Substitutions in an antibody Fv against phosphoribosyl-ATP pyrophosphatase

The target is phosphoribosyl-ATP pyrophosphatase from Chromohalobacter salexigens: MSDTLAQLADVLAARRHADPESSYVAKLHAKGLNKILEKVGEEATETLLAAKDAEHGDDATRQAVVAETADLWFHSLVMLSHLDIDHQAVLDELARRFGVSGLDEKAARQSR

The starting Fv (each chain numbered sequentially, H: for heavy, L: for light, no prefix for the target): VH: EVTLKESGPALVKPTQTLTLTCTFSGFSFRTSYYGIGWIRQPPGKALEWLANIWADDRKTYNPSLKNRLTISKDTSKNQVVLTMTNMDPVDTATYYCARTSIILIDVWGQGTMVTVSS VL: DIQMTQSPSSLSASVGDRVTITCLASEDIYPLPAWYQQKPGKAPKLLIYAAKYLQSGVPSRFSGSGSGTDYTLTISSLQPEDFATYYCQQDRSVPYTFGGGTKVEIK

Backbone model:
């Protein structure tokens, strides 16, 4: 099975070239960067609200946090695609920030 | 669990207007990339896509049927409604509602059979 | 409209056989085609999306491949429960169109 994040990034890149009438993703790209950024901001706000509800909540409120975080990640990937940025570049940046040579070696061996 | 259920008449006379309702549960229609669509299948024949409505109220129609179709939603009732005017015996089919997402149609209703005859 | 031509329209095979179903699009639809399984009296069920990715809960004997206009669904070892009609679909442009279907019969 493919990595879910890489799989999603692949599907989102392909959908960019679909007819805007046929695809939400194609429509976002056709409307332009400002619309995509609006969606990222909206999902970020919804994620914060869901997290606040989950502080003293139950399994349902925790699942809502998962759902809103997924929506935020989704639209962030659309933003990266619009700007011609591969999602791997973000992962590489996070890896660079870990910056410890022993941990970097161990992570590289495990991800092989 | 996501579920969708079609409701409407089993029998319609030629020239009448068909109204079908899709009642859904188990997901938020506020999620930007979800839509609800309608697909039909005449007995023994291939599937034909009819229309979609998206969470942002964008509507898409099969161009060959566009002047006969209207799709709308009532999110307070978790319902999507399709109307199709000027029904003809060739429109006899099973009508499905379905959820669409980035991976296309990921959940289907059970379908409802609509017969158009005198 | 993008036309989707499936072949064969029907086939018979034995349990354990490798089955290949093809779908030819009238225009480039890469990489968006989906594959559905429909059993008699039931709604279709998504098997493969984006030409090659397996939907959750679908057995690994199903696989999809292809690019451009030519796409293939493969069942590596046919099982009795795989008796069904299979449809390909494109969503690259409106109207979303389906292939005519391939009926798979188990001997």
């Amino acid at each position: 099975m493919s990595d879910t994040l890489a799989q999603l990034a692949d599907v989102l890149a392909a959908r960019r070239h679909a007819d805007p009438e046929s695809s939400y993703v194609a429509k976002l790209h056709a409307k332009g960067l400002n619309k995509i950024l609006e969606k990222v901001g909206e999902e970020a706000t919804e994620t914060l609200l869901a997290a606040k509800d989950a502080e003293h909540g139950d399994d349902a409120t925790r699942q809502a946090v998962v759902a809103e975080t997924a929506d935020l990640w989704f639209h962030s990937l659309v933003m990266l695609s619009h700007l011609d940025i591969d999602h791997q570049a973000v992962l590489d940046e996070l890896a660079r920030r870990f910056g410890v040579s022993g941990l970097d070696e161990k992570a590289a061996r495990q991800s092989r | 669990e996501v579920t969708l259920k079609e409701s409407g008449p089993a029998l319609v006379k030629p020239t009448q207007t068909l109204t079908l309702t899709c009642t859904f549960s188990g997901f938020s229609f506020r999620t930007s990339y979800y839509g609800i669509g309608w697909i039909r299948q005449p007995p023994g024949k291939a599937l034909e896509w009819l229309a979609n409505i998206w969470a942002d109220d964008r509507k898409t129609y099969n161009p060959s049927l566009k002047n006969r179709l209207t799709i709308s939603k009532d999110t307070s009732k978790n319902q999507v409604v399709l109307t199709m005017t000027n029904m003809d015996p060739v429109d006899t089919a099973t009508y499905y509602c379905a959820r669409t997402s980035i991976i296309l149609i990921d959940v289907w209703g059970q379908g409802t059979m609509v017969t158009v005859s005198s | 409209d993008i036309q989707m031509t499936q072949s064969p329209s029907s086939l018979s095979a034995s349990v354990g056989d490798r089955v290949t179903i093809t779908c030819l699009a009238s225009e480039d639809i890469y990489p968006l085609p989906a594959w559905y399984q429909q059993k008699p009296g039931k709604a279709p069920k998504l098997l493969i999306y984006a030409a090659k990715y397996l939907q959750s809960g679908v057995p690994s004997r199903f696989s999809g491949s292809g690019s451009g206009t030519d796409y293939t669904l493969t069942i590596s070892s046919l099982q009795p429960e795989d008796f069904a009609t299979y449809y390909c679909q494109q969503d690259r442009s409106v109207p979303y169109t389906f292939g005519g279907g391939t009926k798979v019969e188990i001997k």

All structures and binding effects here are computed, and only experiments could confirm them.

1. Swapped into the starting design, the first incumbent, L:L32W is predicted to impair binding. The CDR-L1 leucine rests against A14 on a target helix. The variant cannot be placed reliably on the target, so its contacts are unknown, but an indole may be too bulky this close to the helix.

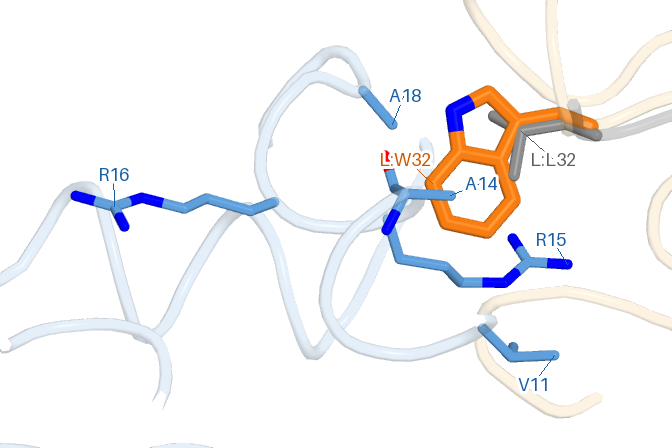
L:L32W overlaid on the earlier pose near A14, R15 and A18, with the old side chain gray, the new one orange and target residues blue. Here and below, any dashes link polar atoms that lie close in one sampled model; only those that persist from model to model count as bonds in the text.

2. With L:L32S, predicted binding holds. The small polar serine gives up the A14 contact and makes no lasting replacement, which suggests that the leucine's packing contributes little. A tie leaves the incumbent in place.

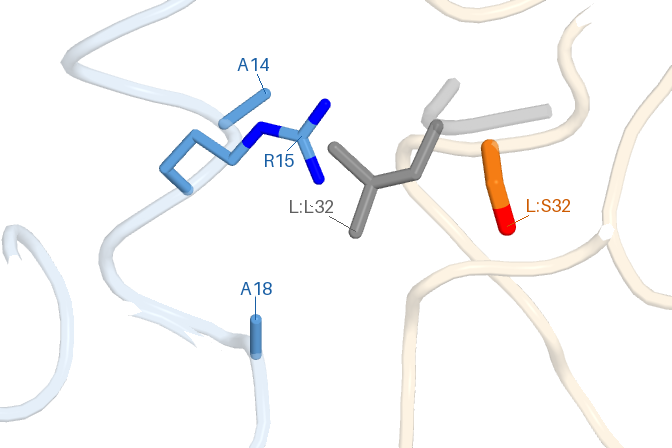
L:L32S beside target A14, R15 and A18.

3. Once H:D56W/H:I103Y/L:P31W is in the sequence, affinity is expected to be lower. In the incumbent, H:D56 in CDR-H2 forms a salt bridge with K27, H:I103 in CDR-H3 grazes R15, and L:P31 in CDR-L1 lies against A14. No dependable pose emerges. Losing the charge pair or adding large rings could each be responsible.

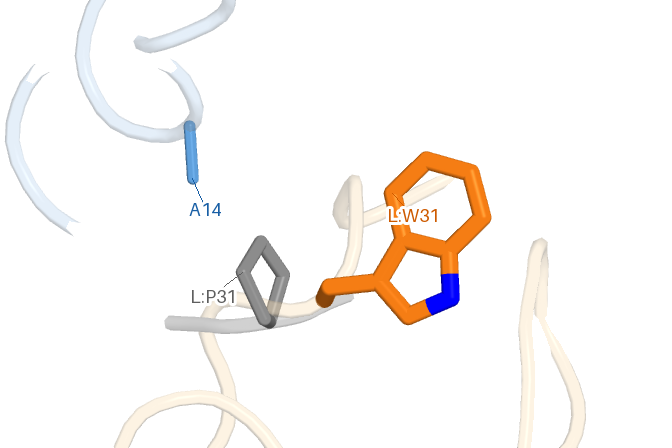
L:P31W beside target A14.

4. The H:W54Y/H:R58K/L:K52D variant is predicted to bind less strongly than the incumbent. In CDR-H2, H:W54 originally brushes S22 and H:R58 hydrogen bonds to the E21 backbone, while L:K52 in CDR-L2 pairs with D10. The new geometry is uncertain. Putting a carboxylate opposite D10 is a plausible cost, though it is not tested alone.

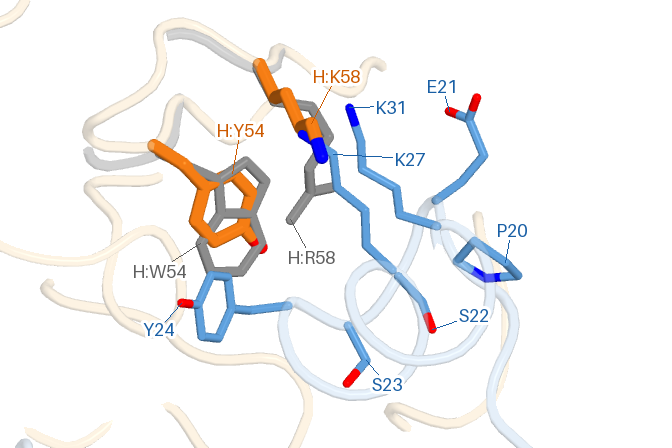
H:R58K and H:W54Y overlaid on the earlier pose near target E21, S22 and K27.

5. Introducing H:R30M/H:R58Y/L:Y53S weakens modelled binding. It removes the CDR-H1 arginine that pairs with E68, the arginine that bonds to the E21 backbone, and a CDR-L2 tyrosine that covers Q7 and V11 while hydrogen bonding to D10. The variant's placement is unresolved, and any of these losses could matter.

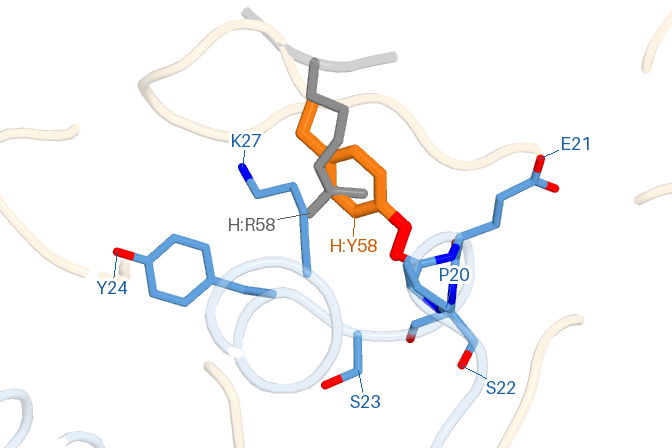
H:R58Y near target E21, Y24 and K27.

6. For H:L104D/L:Y49V/L:Y53S, computed binding worsens. H:L104 in CDR-H3 only skims R15, but the framework residue L:Y49 hydrogen bonds to Q7 and joins L:Y53 against V11. There is no trustworthy structure of the new complex, but valine and serine are probably too short to cover the helix as the tyrosines do.

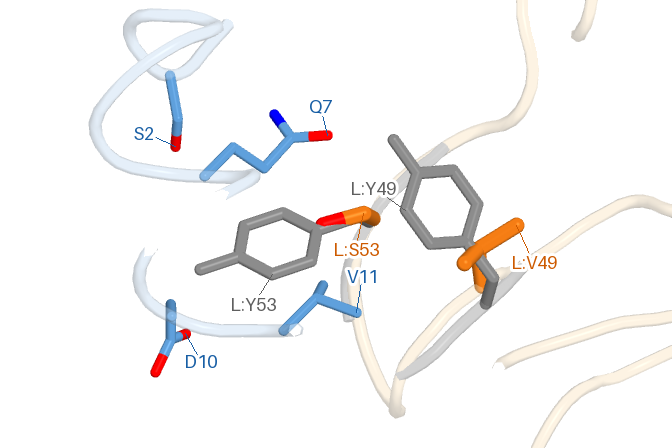
L:Y53S and L:Y49V overlaid on the earlier pose near target Q7, D10 and V11.

7. Once L:L32Y is in place, predicted affinity is lower. As with tryptophan, replacing the leucine next to A14 leaves no convincing pose. Since serine is tolerated and both aromatics are not, a limit on size is the likeliest reading.

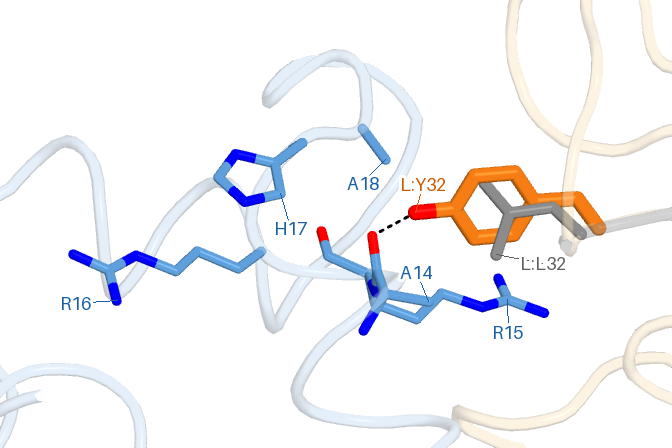
L:L32Y near target A14, R15 and A18.

8. The H:Y33F/L:Y49F/L:Y53W variant is expected to bind more weakly than the incumbent. The original tyrosines hydrogen bond to D71, Q7 and D10 respectively, and H:Y33 in CDR-H1 also nestles against Y24 and F74. The replacements stay aromatic but lack hydroxyls. With the pose in doubt, lost hydrogen bonds and tryptophan's bulk are both possible causes.

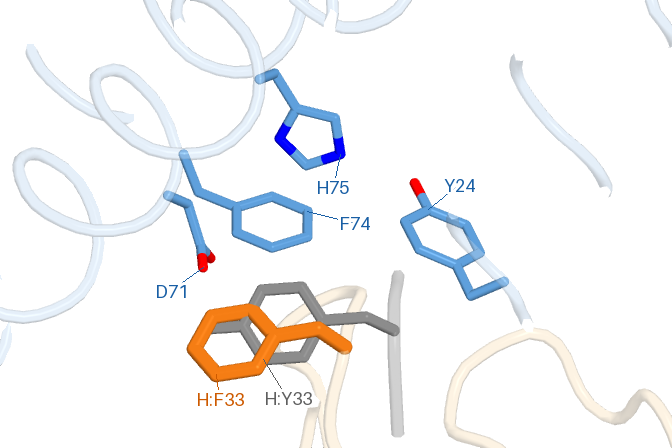
H:Y33F among target Y24, D71 and F74.

9. Swapped into the incumbent, H:Y33L/L:A50M/L:Y53H impairs predicted binding. It replaces two tyrosines that both pack and hydrogen bond, and lengthens a CDR-L2 alanine that just reaches V11. The new contacts cannot be read with confidence, but reduced aromatic packing or crowding at V11 would fit.

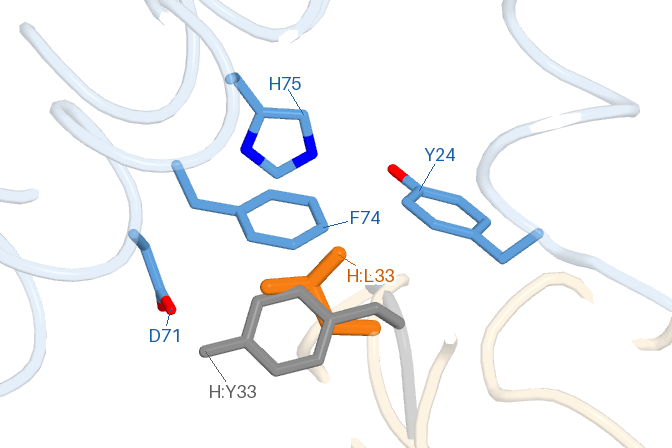
H:Y33L overlaid on the earlier pose near target Y24, D71 and F74.

10. With L:Y96A alone, modelled binding worsens. This CDR-L3 tyrosine presses on S22 in a target loop and hydrogen bonds to its backbone. The variant has no well-defined pose, and a methyl group presumably cannot replace either interaction.

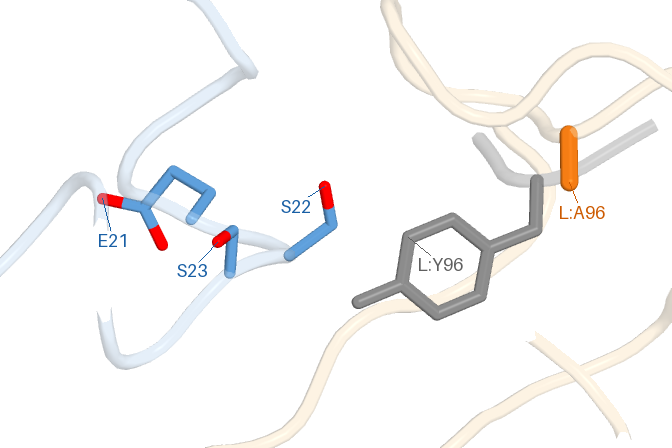
L:Y96A beside target E21, S22 and S23.

11. Once L:Y96H is in the sequence, affinity is expected to be about unchanged. Histidine hydrogen bonds to S22, so a smaller polar ring apparently serves where alanine does not. Elsewhere, the H:D56 bridge to K27, the L:R92 backbone bond to S22 and L:V94 packing on E21 drop out at no evident net cost. The incumbent stays.

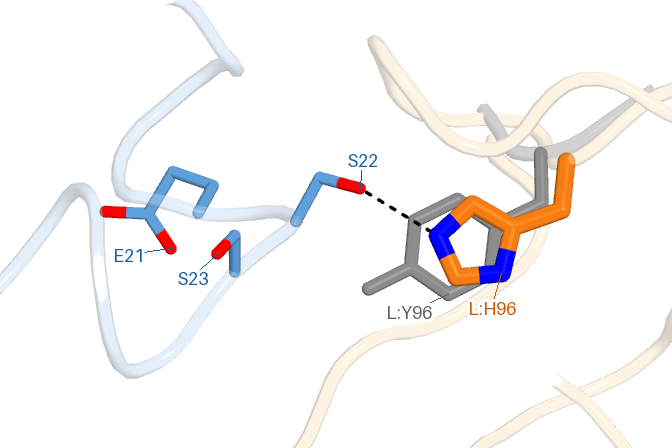
L:Y96H beside target E21, S22 and S23.

12. The H:R58H/L:S93P variant is predicted to bind about as strongly as the incumbent. Histidine still hydrogen bonds to E21, shedding both arginine's packing on K27 and its like-charge proximity. The CDR-L3 proline only grazes D19. H:W54 gains packing on S22 and L:V94 engages D19, while L:R92 loses its backbone bond to S22. These shifts seem to cancel, and neither substitution is kept.

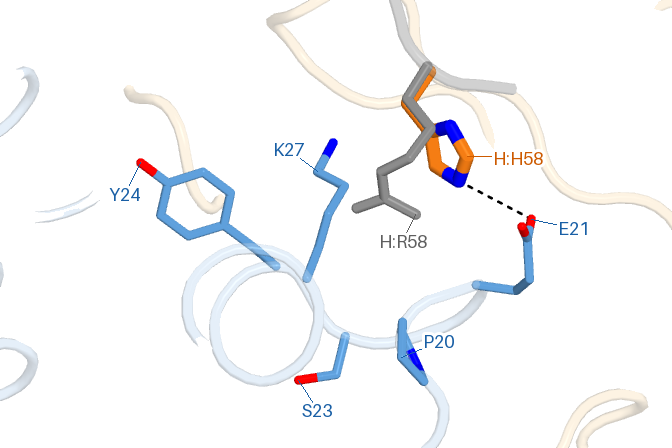
H:R58H near target E21 and K27.

13. Introducing L:V94I boosts predicted binding. This CDR-L3 side chain lies against E21 and S22 both before and after gaining a carbon. The new contacts appear elsewhere: the H:I103 backbone hydrogen bonds to R15, and L:R92 settles against H17 and A18. The slightly longer branch may adjust how the Fv sits on the loop. This variant becomes the incumbent.

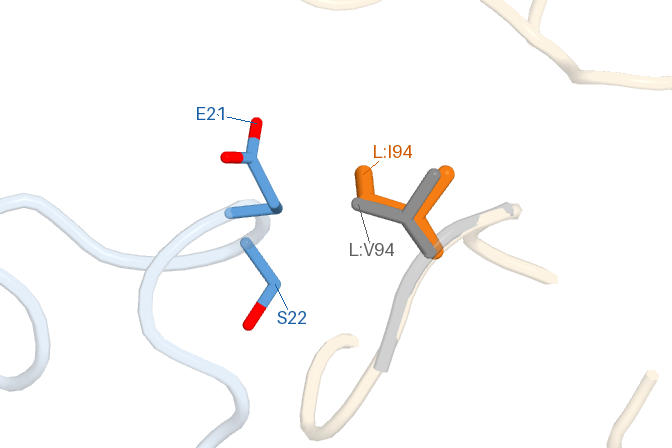
L:V94I beside target E21 and S22.

14. For H:L104Y/L:Y53R/L:S93E, computed binding worsens sharply. L:Y53 had been packing on Q7 and D10 and hydrogen bonding to D10, whereas H:L104 had only marginal contact with R15, and L:S93 with D19 and S22. No reliable pose results. Losing the L:Y53 ring, adding bulk near R15 and placing an acid near D19 are all suspects.

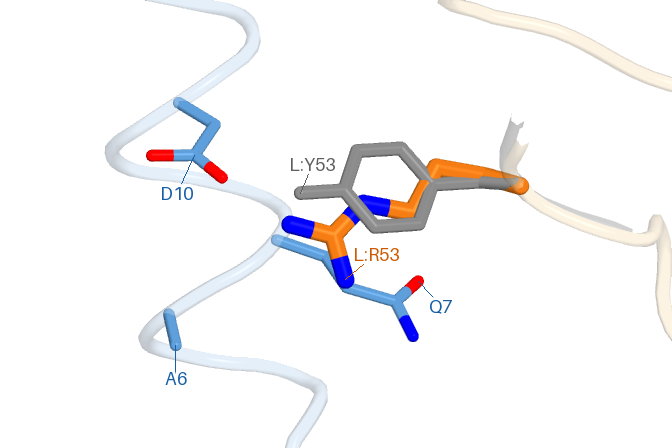
L:Y53R overlaid on the earlier pose near target A6, Q7 and D10.

15. Once H:L104G/L:Y96W is in the sequence, predicted affinity is much higher. Tryptophan hydrogen bonds to S22, while glycine, like the leucine before it, hardly contacts R15. H:W54 now packs on S22 and H:I102 regains V11, although the backbone bonds from H:I103 to R15 and L:R92 to S22 disappear. Glycine may free space or flexibility that accommodates the larger ring, but their contributions cannot be separated. Both are carried forward.

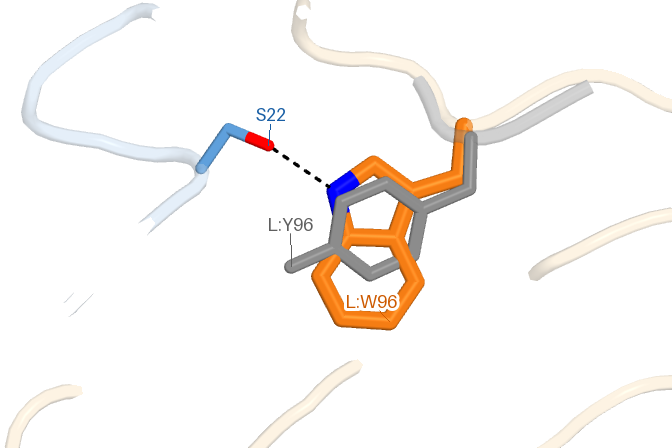
L:Y96W beside target S22.

16. The H:G104Y/L:K52R/L:R92N variant is predicted to bind far less strongly than the incumbent. Yet tyrosine packs on R15, arginine turns a now faint D10 contact into a salt bridge, H:Y33 recovers its bond to D71 and L:Y30 reaches H17. Asparagine keeps the backbone bond to D19 but loses H17 and A18, and H:I102 leaves V11. These mixed changes do not readily explain so large a drop, though strain from replacing glycine is possible.

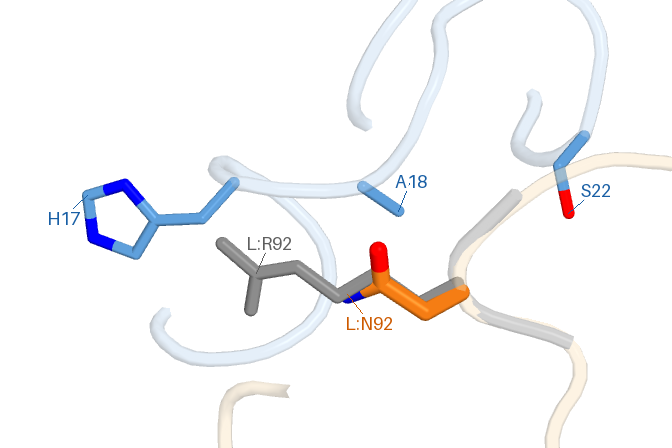
L:R92N near target H17, A18 and S22.

17. Swapped into the incumbent, H:S32E/H:I102L/L:P33L improves modelled binding. In CDR-H1, glutamate stays against Y24 and converts serine's hydrogen bond with K39 into a salt bridge, despite nearby E43. In CDR-H3, leucine trades V11 for L12, retaining F74 and the backbone bond to R15. L:P33L makes no persistent target contact before or after. Elsewhere, H:D56 regains K27, H:T60 meets S22 and L:Y30 meets H17, while L:P31 packing on A14, L:R92 packing on H17 and the L:D91 bond to S22 are lost. The charge pairs and repacking may explain the gain, but no substitution is isolated. All three are kept.

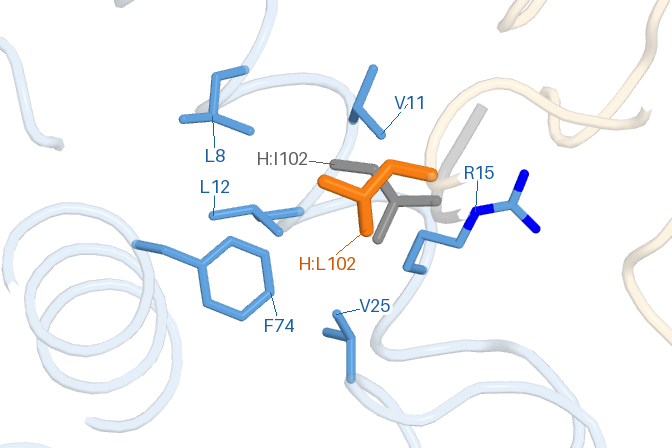
H:I102L among target V11, L12, R15 and F74.

The best design combines H:S32E/H:I102L/H:L104G with L:P33L/L:V94I/L:Y96W. It has a confidently modelled interface and is predicted to bind far better than the start.

Its sequence: VH: EVTLKESGPALVKPTQTLTLTCTFSGFSFRTEYYGIGWIRQPPGKALEWLANIWADDRKTYNPSLKNRLTISKDTSKNQVVLTMTNMDPVDTATYYCARTSLIGIDVWGQGTMVTVSS VL: DIQMTQSPSSLSASVGDRVTITCLASEDIYPLLAWYQQKPGKAPKLLIYAAKYLQSGVPSRFSGSGSGTDYTLTISSLQPEDFATYYCQQDRSIPWTFGGGTKVEIK

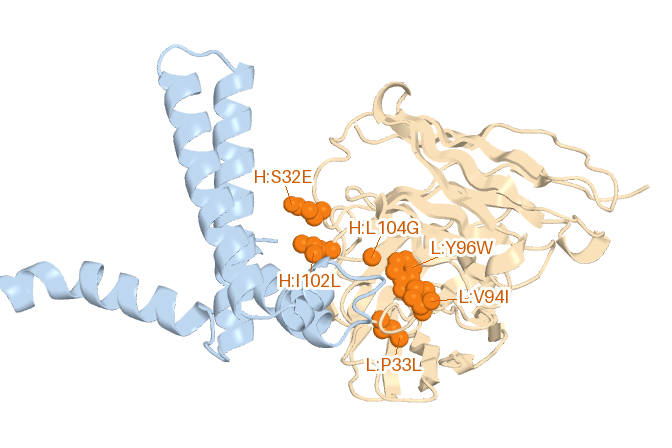
The final complex, with the target pale blue, the binder pale orange and side chains that differ from the start as orange spheres.

The predictions favor close packing around the target loop at S22, supplied by L:I94, L:W96, H:W54 and H:T60. Isoleucine at L:94 is the only improvement traced to a single substitution. At L:96, a ring that can hydrogen bond appears to suit the site.

On the helices, they favor hydrophobic and aromatic cover: H:L102 against L12 and F74, H:Y33 against Y24 and F74, and tyrosines at L:49 and L:53 that also hydrogen bond to Q7 and D10. Acidic side chains meet the target's positive charges, with L:D91 at R15, H:D56 at K27 and H:E32 at K39, while H:R58 and L:R92 bond to target backbone.

The predictions argue against large aromatics at L:32 and alanine at L:96. Replacing L:Y53 or H:Y33, or putting tyrosine at H:104 where the best design has glycine, also accompanies weaker predicted binding, although that evidence comes only from combined substitutions.